# Fitting a minibinder to a strand and a helical face of DnaJ

How does a small protein grip a surface that is both oily and charged? This site on the molecular chaperone DnaJ, from Bacillota, offers a strand whose backbone needs hydrogen-bond partners, and a helical face where leucines lie among aspartates and lysines. A binder has to cover the leucines without stranding the charges.

The target sequence is: MDEIMNLTKCDFNKCLNDFCSLIKLKIDLGNIDECMELVKEKMKDYPDSPVPHNLLGILMEIRGNHLLAMKHFRAAWALDPCYEPASKNLDNLAMYGTNKKYIFS

The starting design, a 92-residue minibinder, is: MKEYEIEVRIPSKNYSVRFPIEEKNRKEARKLFEELSTIFYFVFHAGKLSIEEAVKIIAKRFGLSEEQIKEMREFFEKAKGQEVTAILRKLN

Co-folded model of the target and the binder:
Amino acid sequence: MDEIMNLTKCDFNKCLNDFCSLIKLKIDLGNIDECMELVKEKMKDYPDSPVPHNLLGILMEIRGNHLLAMKHFRAAWALDPCYEPASKNLDNLAMYGTNKKYIFS
Amino acid sequence: MKEYEIEVRIPSKNYSVRFPIEEKNRKEARKLFEELSTIFYFVFHAGKLSIEEAVKIIAKRFGLSEEQIKEMREFFEKAKGQEVTAILRKLN
């Protein structure tokens, strides 16, 4: 059965969920430094949110800084223990360097 | 792996581009299909992706050839100011 979507009428929230999607797309472009700056700026706007920390964790892991990545995932967990992306990233990335799955949201 | 096809269309111009995808099930194919909606949103509604950035992302995620990349770039240029629809089909 065919699924049909109108791509010009789709309305997305302008909140942190839209931001996670944008970061994911920009990572595909290879603009890691730009993503780091965007996420750090977003963290200033949402200091109590786990979301920017989870995204920094992903970016740090991509750049090969595993220790800082784990610190940020734990910070996201500390800010919101119910924020599943951070706990899933901690589990997925703690022991594996080659089959990395990043949970953005 | 199962075969799916995504078709993006500009009905007003009777113009479309098709590309195949392979995924293990429909749920995974739908995730890719929904990412297309996100990309179009950021290009045409939010203005946070350029056409070149969008085409590069789509090419990487869907494994487009250089010919398909040119076709997709043309699609985005033609889609300016137009209604765009997309279709996800299971091929077999």

All structures and binding outcomes here are computed predictions, not laboratory measurements. Each variant is built on the best design so far and compared with it. Residues belong to the binder unless marked as the target's.

## The second helix

R61 forms a salt bridge with target D28 but sits near the positive target K24. Could R61Y boost affinity? Yes, binding is predicted to rise, and the mutation stays. Tyrosine hydrogen-bonds to both residues and packs against target L25 and D28, while Y41 picks up target C15. Losing the repulsion while keeping a polar tip probably helps.

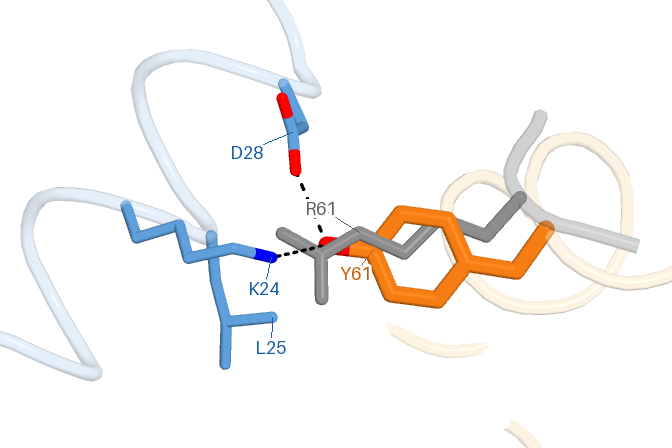
R61Y beside target K24, L25 and D28, with the old side chain gray, the new one orange and target residues blue. These views use one predicted model apiece and draw its polar contacts as dashes; some don't hold up in repeat predictions, and the text doesn't count them.

## The first helix and the strand pairing

In the first helix, S37 rests on target M5, T38 grazes target K14, S21 and L25, and A46 has no steady contact. Are S37R, T38I and A46E together bad news? No, predicted binding rises, and all three are kept. R37 forms a salt bridge with target D18, despite nearby target K14, and I38 packs on target D18 and S21. E46 finds no steady partner. Contacts shift elsewhere too, so no single mutation earns the credit.

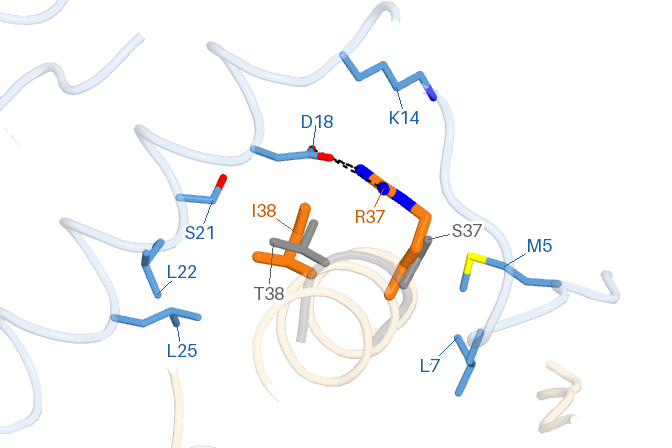
S37R and T38I with target M5, K14, D18 and S21.

Y41 now lies against target C10. Is Y41F affinity-enhancing, affinity-reducing or neutral? Neutral, by prediction, so tyrosine remains. Phenylalanine makes the same contact, suggesting that the hydroxyl adds little.

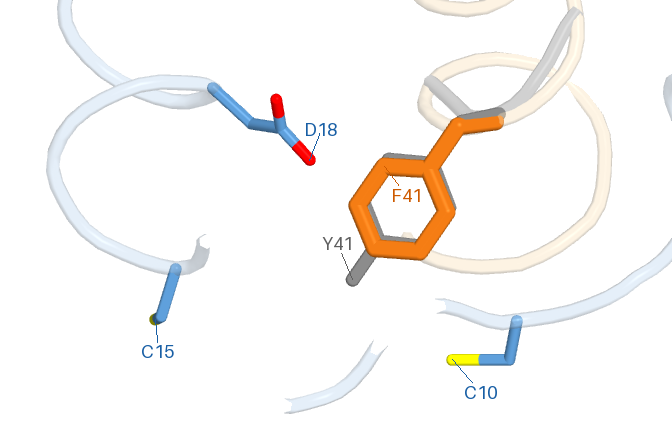
Y41F near target C10, C15 and D18.

R37 pairs with target D18, and R89, on the third strand, with target D2. Does R37H with R89K damage binding? It does in the model, so both arginines stay. Histidine packs on target M5, L7 and F12, and lysine still touches target D2, but both salt bridges vanish. The added packing apparently cannot replace them.

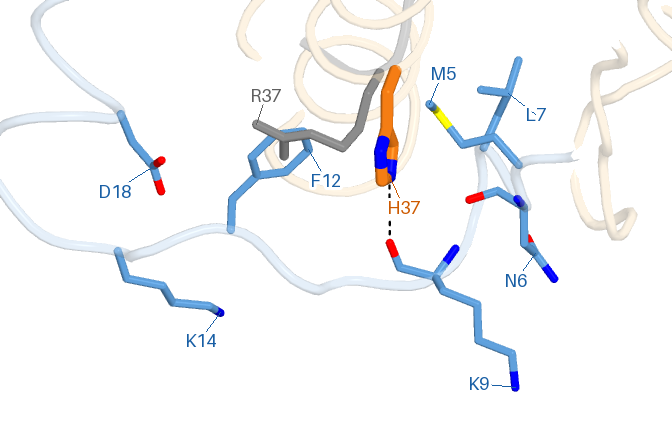
R37H among target M5, L7, F12 and D18.

R26 hydrogen-bonds to the backbone of target M1 and pairs with target E3. F42 covers target D18 and L22, and R89 pairs with target D2. Is a variant with R26Y, F42T and R89Y worth pursuing? No, it is predicted to bind far worse, with no reliable placement on the target. Removing two positive charges and an aromatic ring at once may be too much, though we cannot divide the blame.

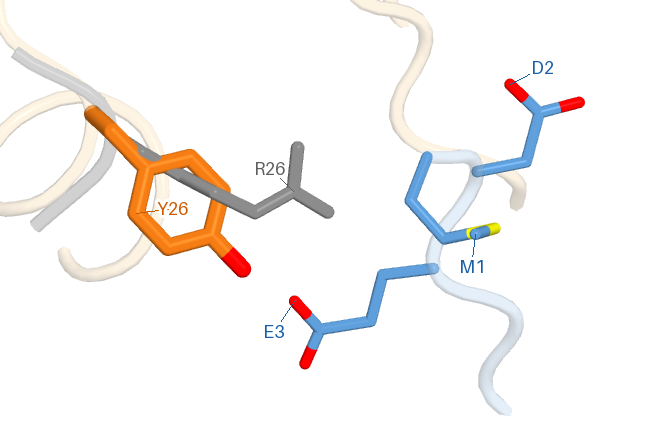
R26Y near target M1, D2 and E3, with the variant laid onto the earlier design's pose.

Would F42Y alone, at that ring over target D18 and L22, make the binder better? Probably not; predicted binding looks unchanged, and it is set aside. Tyrosine keeps both contacts, although K48 and L49 slip off target L22. Either ring seems to serve.

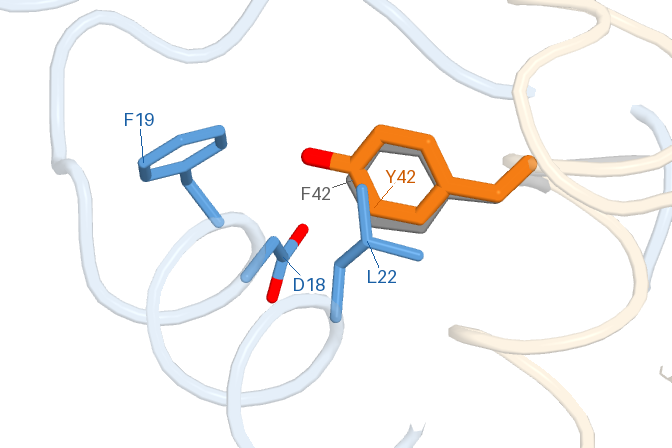
F42Y against target D18, F19 and L22.

I38 packs on target D18 and S21, while A86 and L88 make backbone hydrogen bonds with target M5 and E3. Could I38R, A86P and L88E strengthen the grip? No, they likely weaken it, and are dropped. The binder shifts, R38 only brushes target S21, positions 86 and 88 let go, and R26 and R30 lose their salt bridges to target E3. Proline lacks the amide hydrogen used in strand pairing, which may contribute.

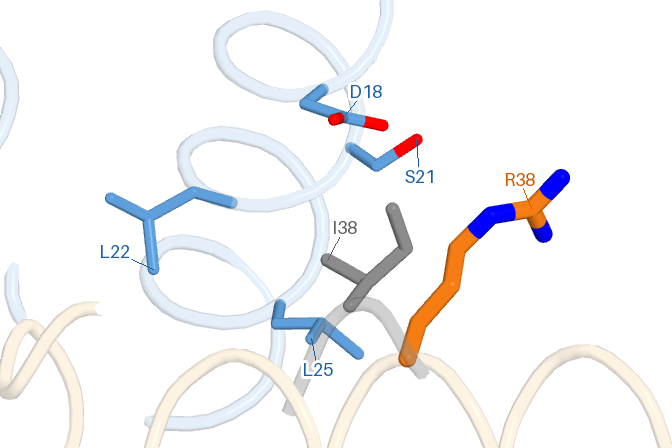
I38R near target D18, S21, L22 and L25.

L36 only grazes target L7, while F42 covers target D18 and L22. Is L36A with F42Q bad news? Yes, modelled binding suffers, and neither is kept. Alanine still grazes target L7, and glutamine holds target L22 but loses D18. The missing ring is a plausible cause, although shrinking L36 could also matter.

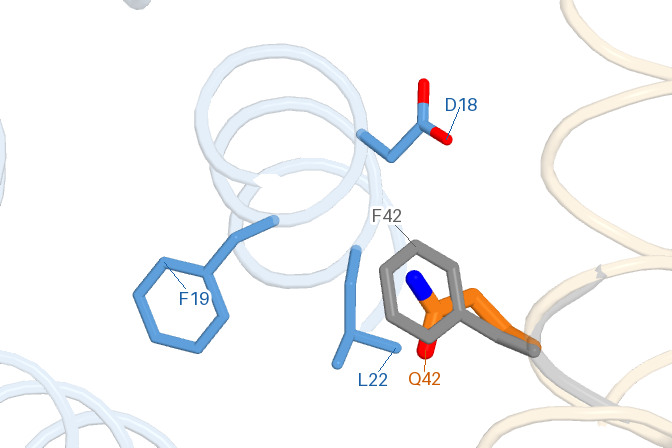
F42Q beside target D18, F19 and L22.

How should we classify I38R by itself, replacing the isoleucine on target D18 and S21? As strongly affinity-reducing in the prediction, with no dependable binding pose, so isoleucine stays. A long, charged side chain probably fits badly here, even beside an aspartate. Why the earlier triple mutant suffers less is unclear.

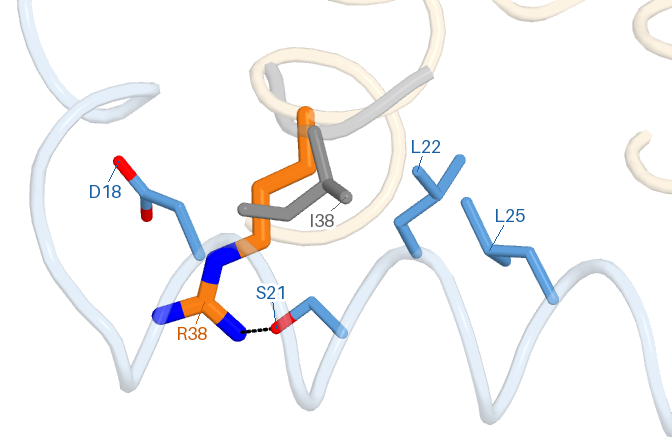
I38R with target D18, S21, L22 and L25.

## Around the target's L22 and L25

L49, in the loop between the helices, lies on target L22 and K26. Does L49T damage binding? It does, severely, in the model, which no longer settles on a pose. Leucine stays. Threonine is shorter and more polar, and probably cannot cover this greasy patch.

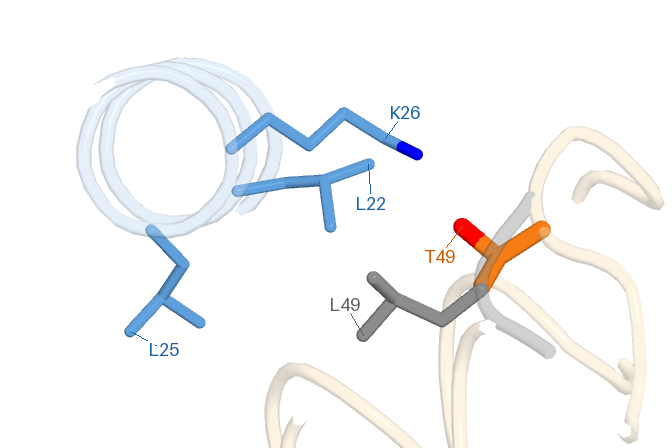
L49T near target L22, L25 and K26.

I39, in the first helix, makes only glancing contact with target L25. Is I39W worth pursuing? No, it is expected to bind worse, and is discarded. Yet tryptophan does pack on that leucine, and Y41 and T85 gain contacts too. These contacts do not explain the loss; perhaps the large ring strains the binder.

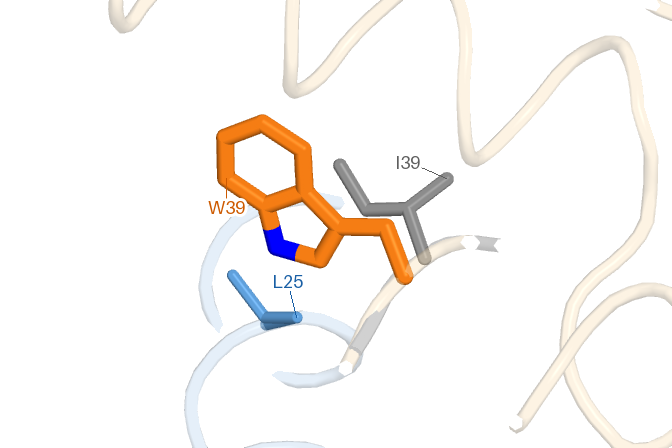
I39W beside target L25.

## Near the target's strand

F33, in the first helix, rests on target E3 and M5. Would F33L make the binder better? Probably, yes: predicted binding improves, and leucine is adopted. It touches the same two residues, so the reason is not evident, though a smaller side chain may fit more comfortably.

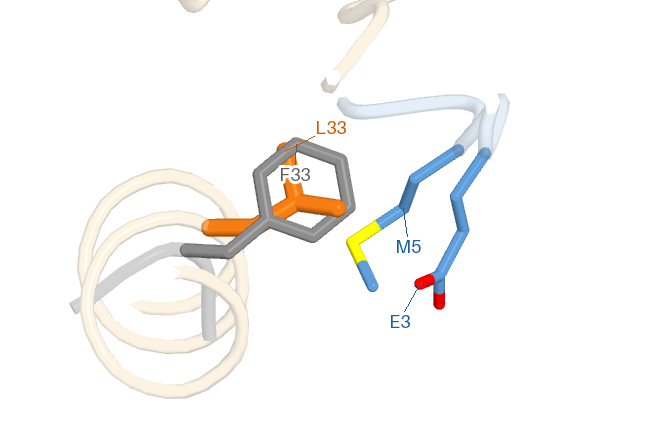
F33L against target E3 and M5.

The binder's E34 sits near target D18, one negative charge beside another. Could E34I boost affinity? No, predicted binding falls sharply, with no trustworthy pose, so glutamate stays. The contacts offer no explanation. Glutamate may support the helix or help position nearby arginines.

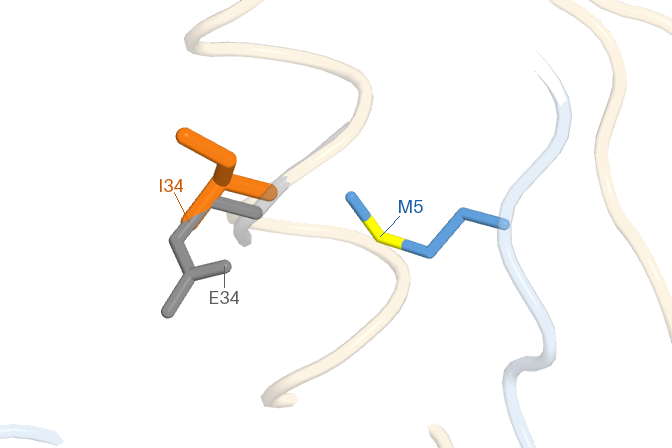
E34I with target M5.

V8, on the first strand, just brushes target L7. Is V8I bad news? No, predicted binding holds level, and valine remains. Isoleucine hardly touches target L7 either, so its extra carbon seems to buy nothing. Elsewhere, F42 gains target F19 while Y61 loses target L25.

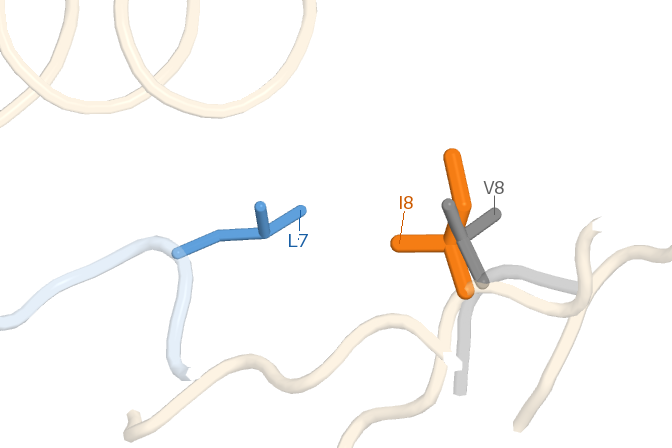
V8I near target L7.

## The target's helical face

K48, in the loop, packs on target L22 and L38, and its backbone hydrogen-bonds to target K26. Does K48L enhance affinity, reduce it or leave it alone? It enhances predicted affinity and is carried forward. Leucine keeps target L22 and the hydrogen bond, though not target L38. An uncharged side chain probably suits a leucine patch bordered by lysine.

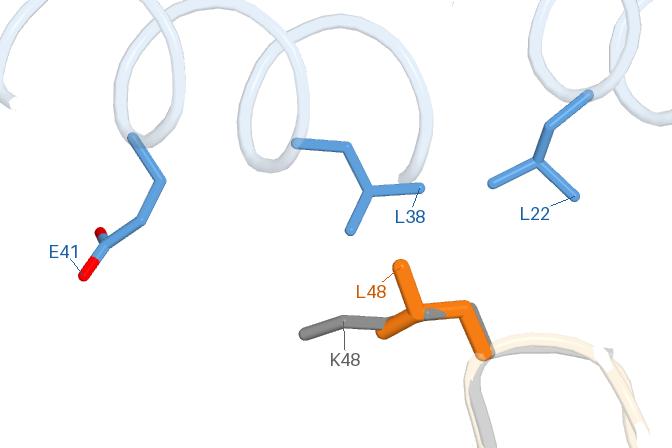
K48L near target L22, L38 and E41.

E23, on the second strand, has no steady contact. Y41 now only skims target L7, and F42 covers target D18 and L22. Does combining E23A, Y41K and F42Y damage binding? It doesn't; modelled binding improves, and all three stay. K41 forms a salt bridge with target D18, Y42 adds a hydrogen bond to the backbone of target F19, and L48 reaches target L38. A23 stays clear. F42Y alone was neutral earlier, so the salt bridge is an attractive explanation, but an untested one.

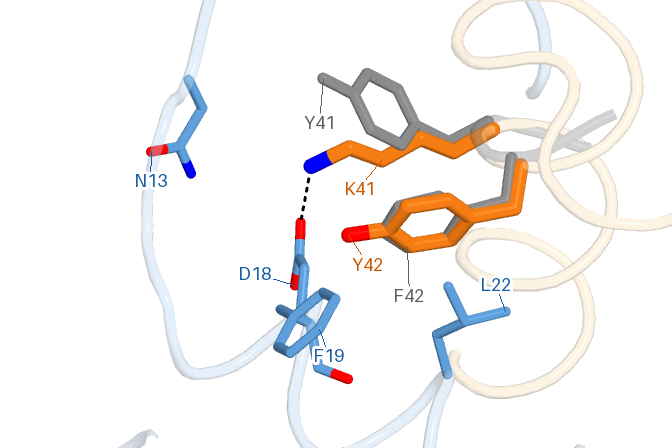
Y41K and F42Y with target N13, D18, F19 and L22.

E35, in the first helix, grazes target L25, while I57, in the second, packs on target L25 and L29. Is E35L with I57L worth pursuing? Yes, it is predicted to bind better, and both are kept. L35 now packs on target L25, and L57 preserves both contacts. More nonpolar cover for target L25 may explain the gain, though neither mutation is tested alone.

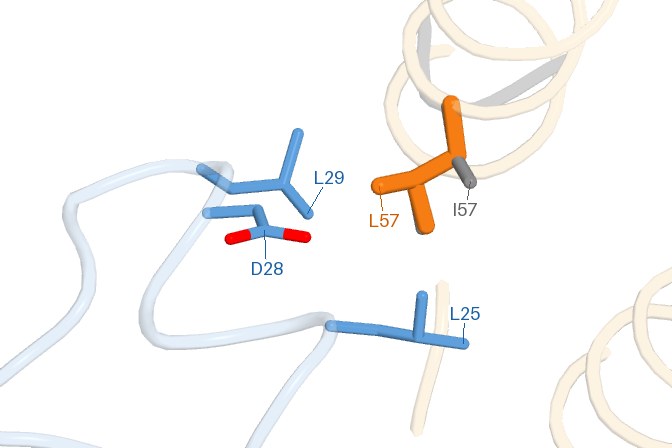
I57L against target L25, D28 and L29.

## The whole interface

This last variant is the best overall, with a confidently modelled interface and far better predicted binding than the start. It carries F33L, E35L, S37R, T38I, Y41K, F42Y, K48L, I57L and R61Y at the interface, plus E23A and A46E outside it.

Its sequence is: MKEYEIEVRIPSKNYSVRFPIEAKNRKEARKLLELLRIIFKYVFHEGLLSIEEAVKLIAKYFGLSEEQIKEMREFFEKAKGQEVTAILRKLN

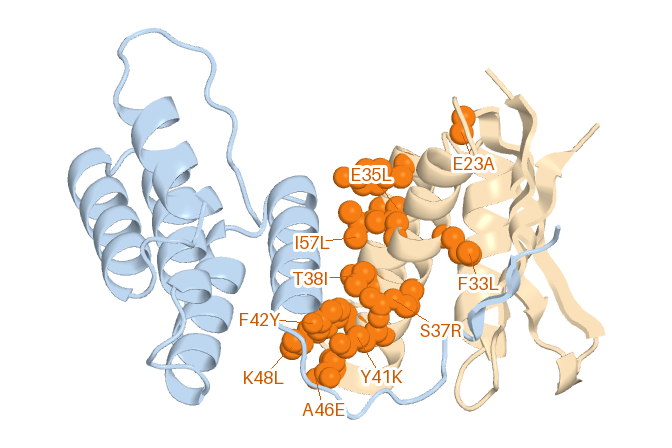
The whole final complex, with the target pale blue, the binder pale orange and side chains that differ from the start as orange spheres.

So what does this target want? Along its strand, the predictions favor intact backbone pairing from binder positions 84, 86 and 88, with arginines at 26, 30 and 89 near target M1, D2 and E3. Leucine is preferred to phenylalanine at 33.

Over target L22, L25 and L29, they favor moderate-sized nonpolar side chains, with leucines at 35, 48, 49 and 57. Around target D18, they favor positive charges at 37 and 41, a compact isoleucine at 38 and an aromatic ring at 42. Tyrosine at 61 supplies both packing and a hydrogen bond to target D28.

The predictions argue against arginine at 38, threonine at 49, tryptophan at 39 and isoleucine in place of the binder's E34, however awkward that glutamate looks. On the weaker evidence of combined mutations, they also discourage proline in the pairing strand, losing the ring at 42 and giving up the salt bridges to the target's acidic residues.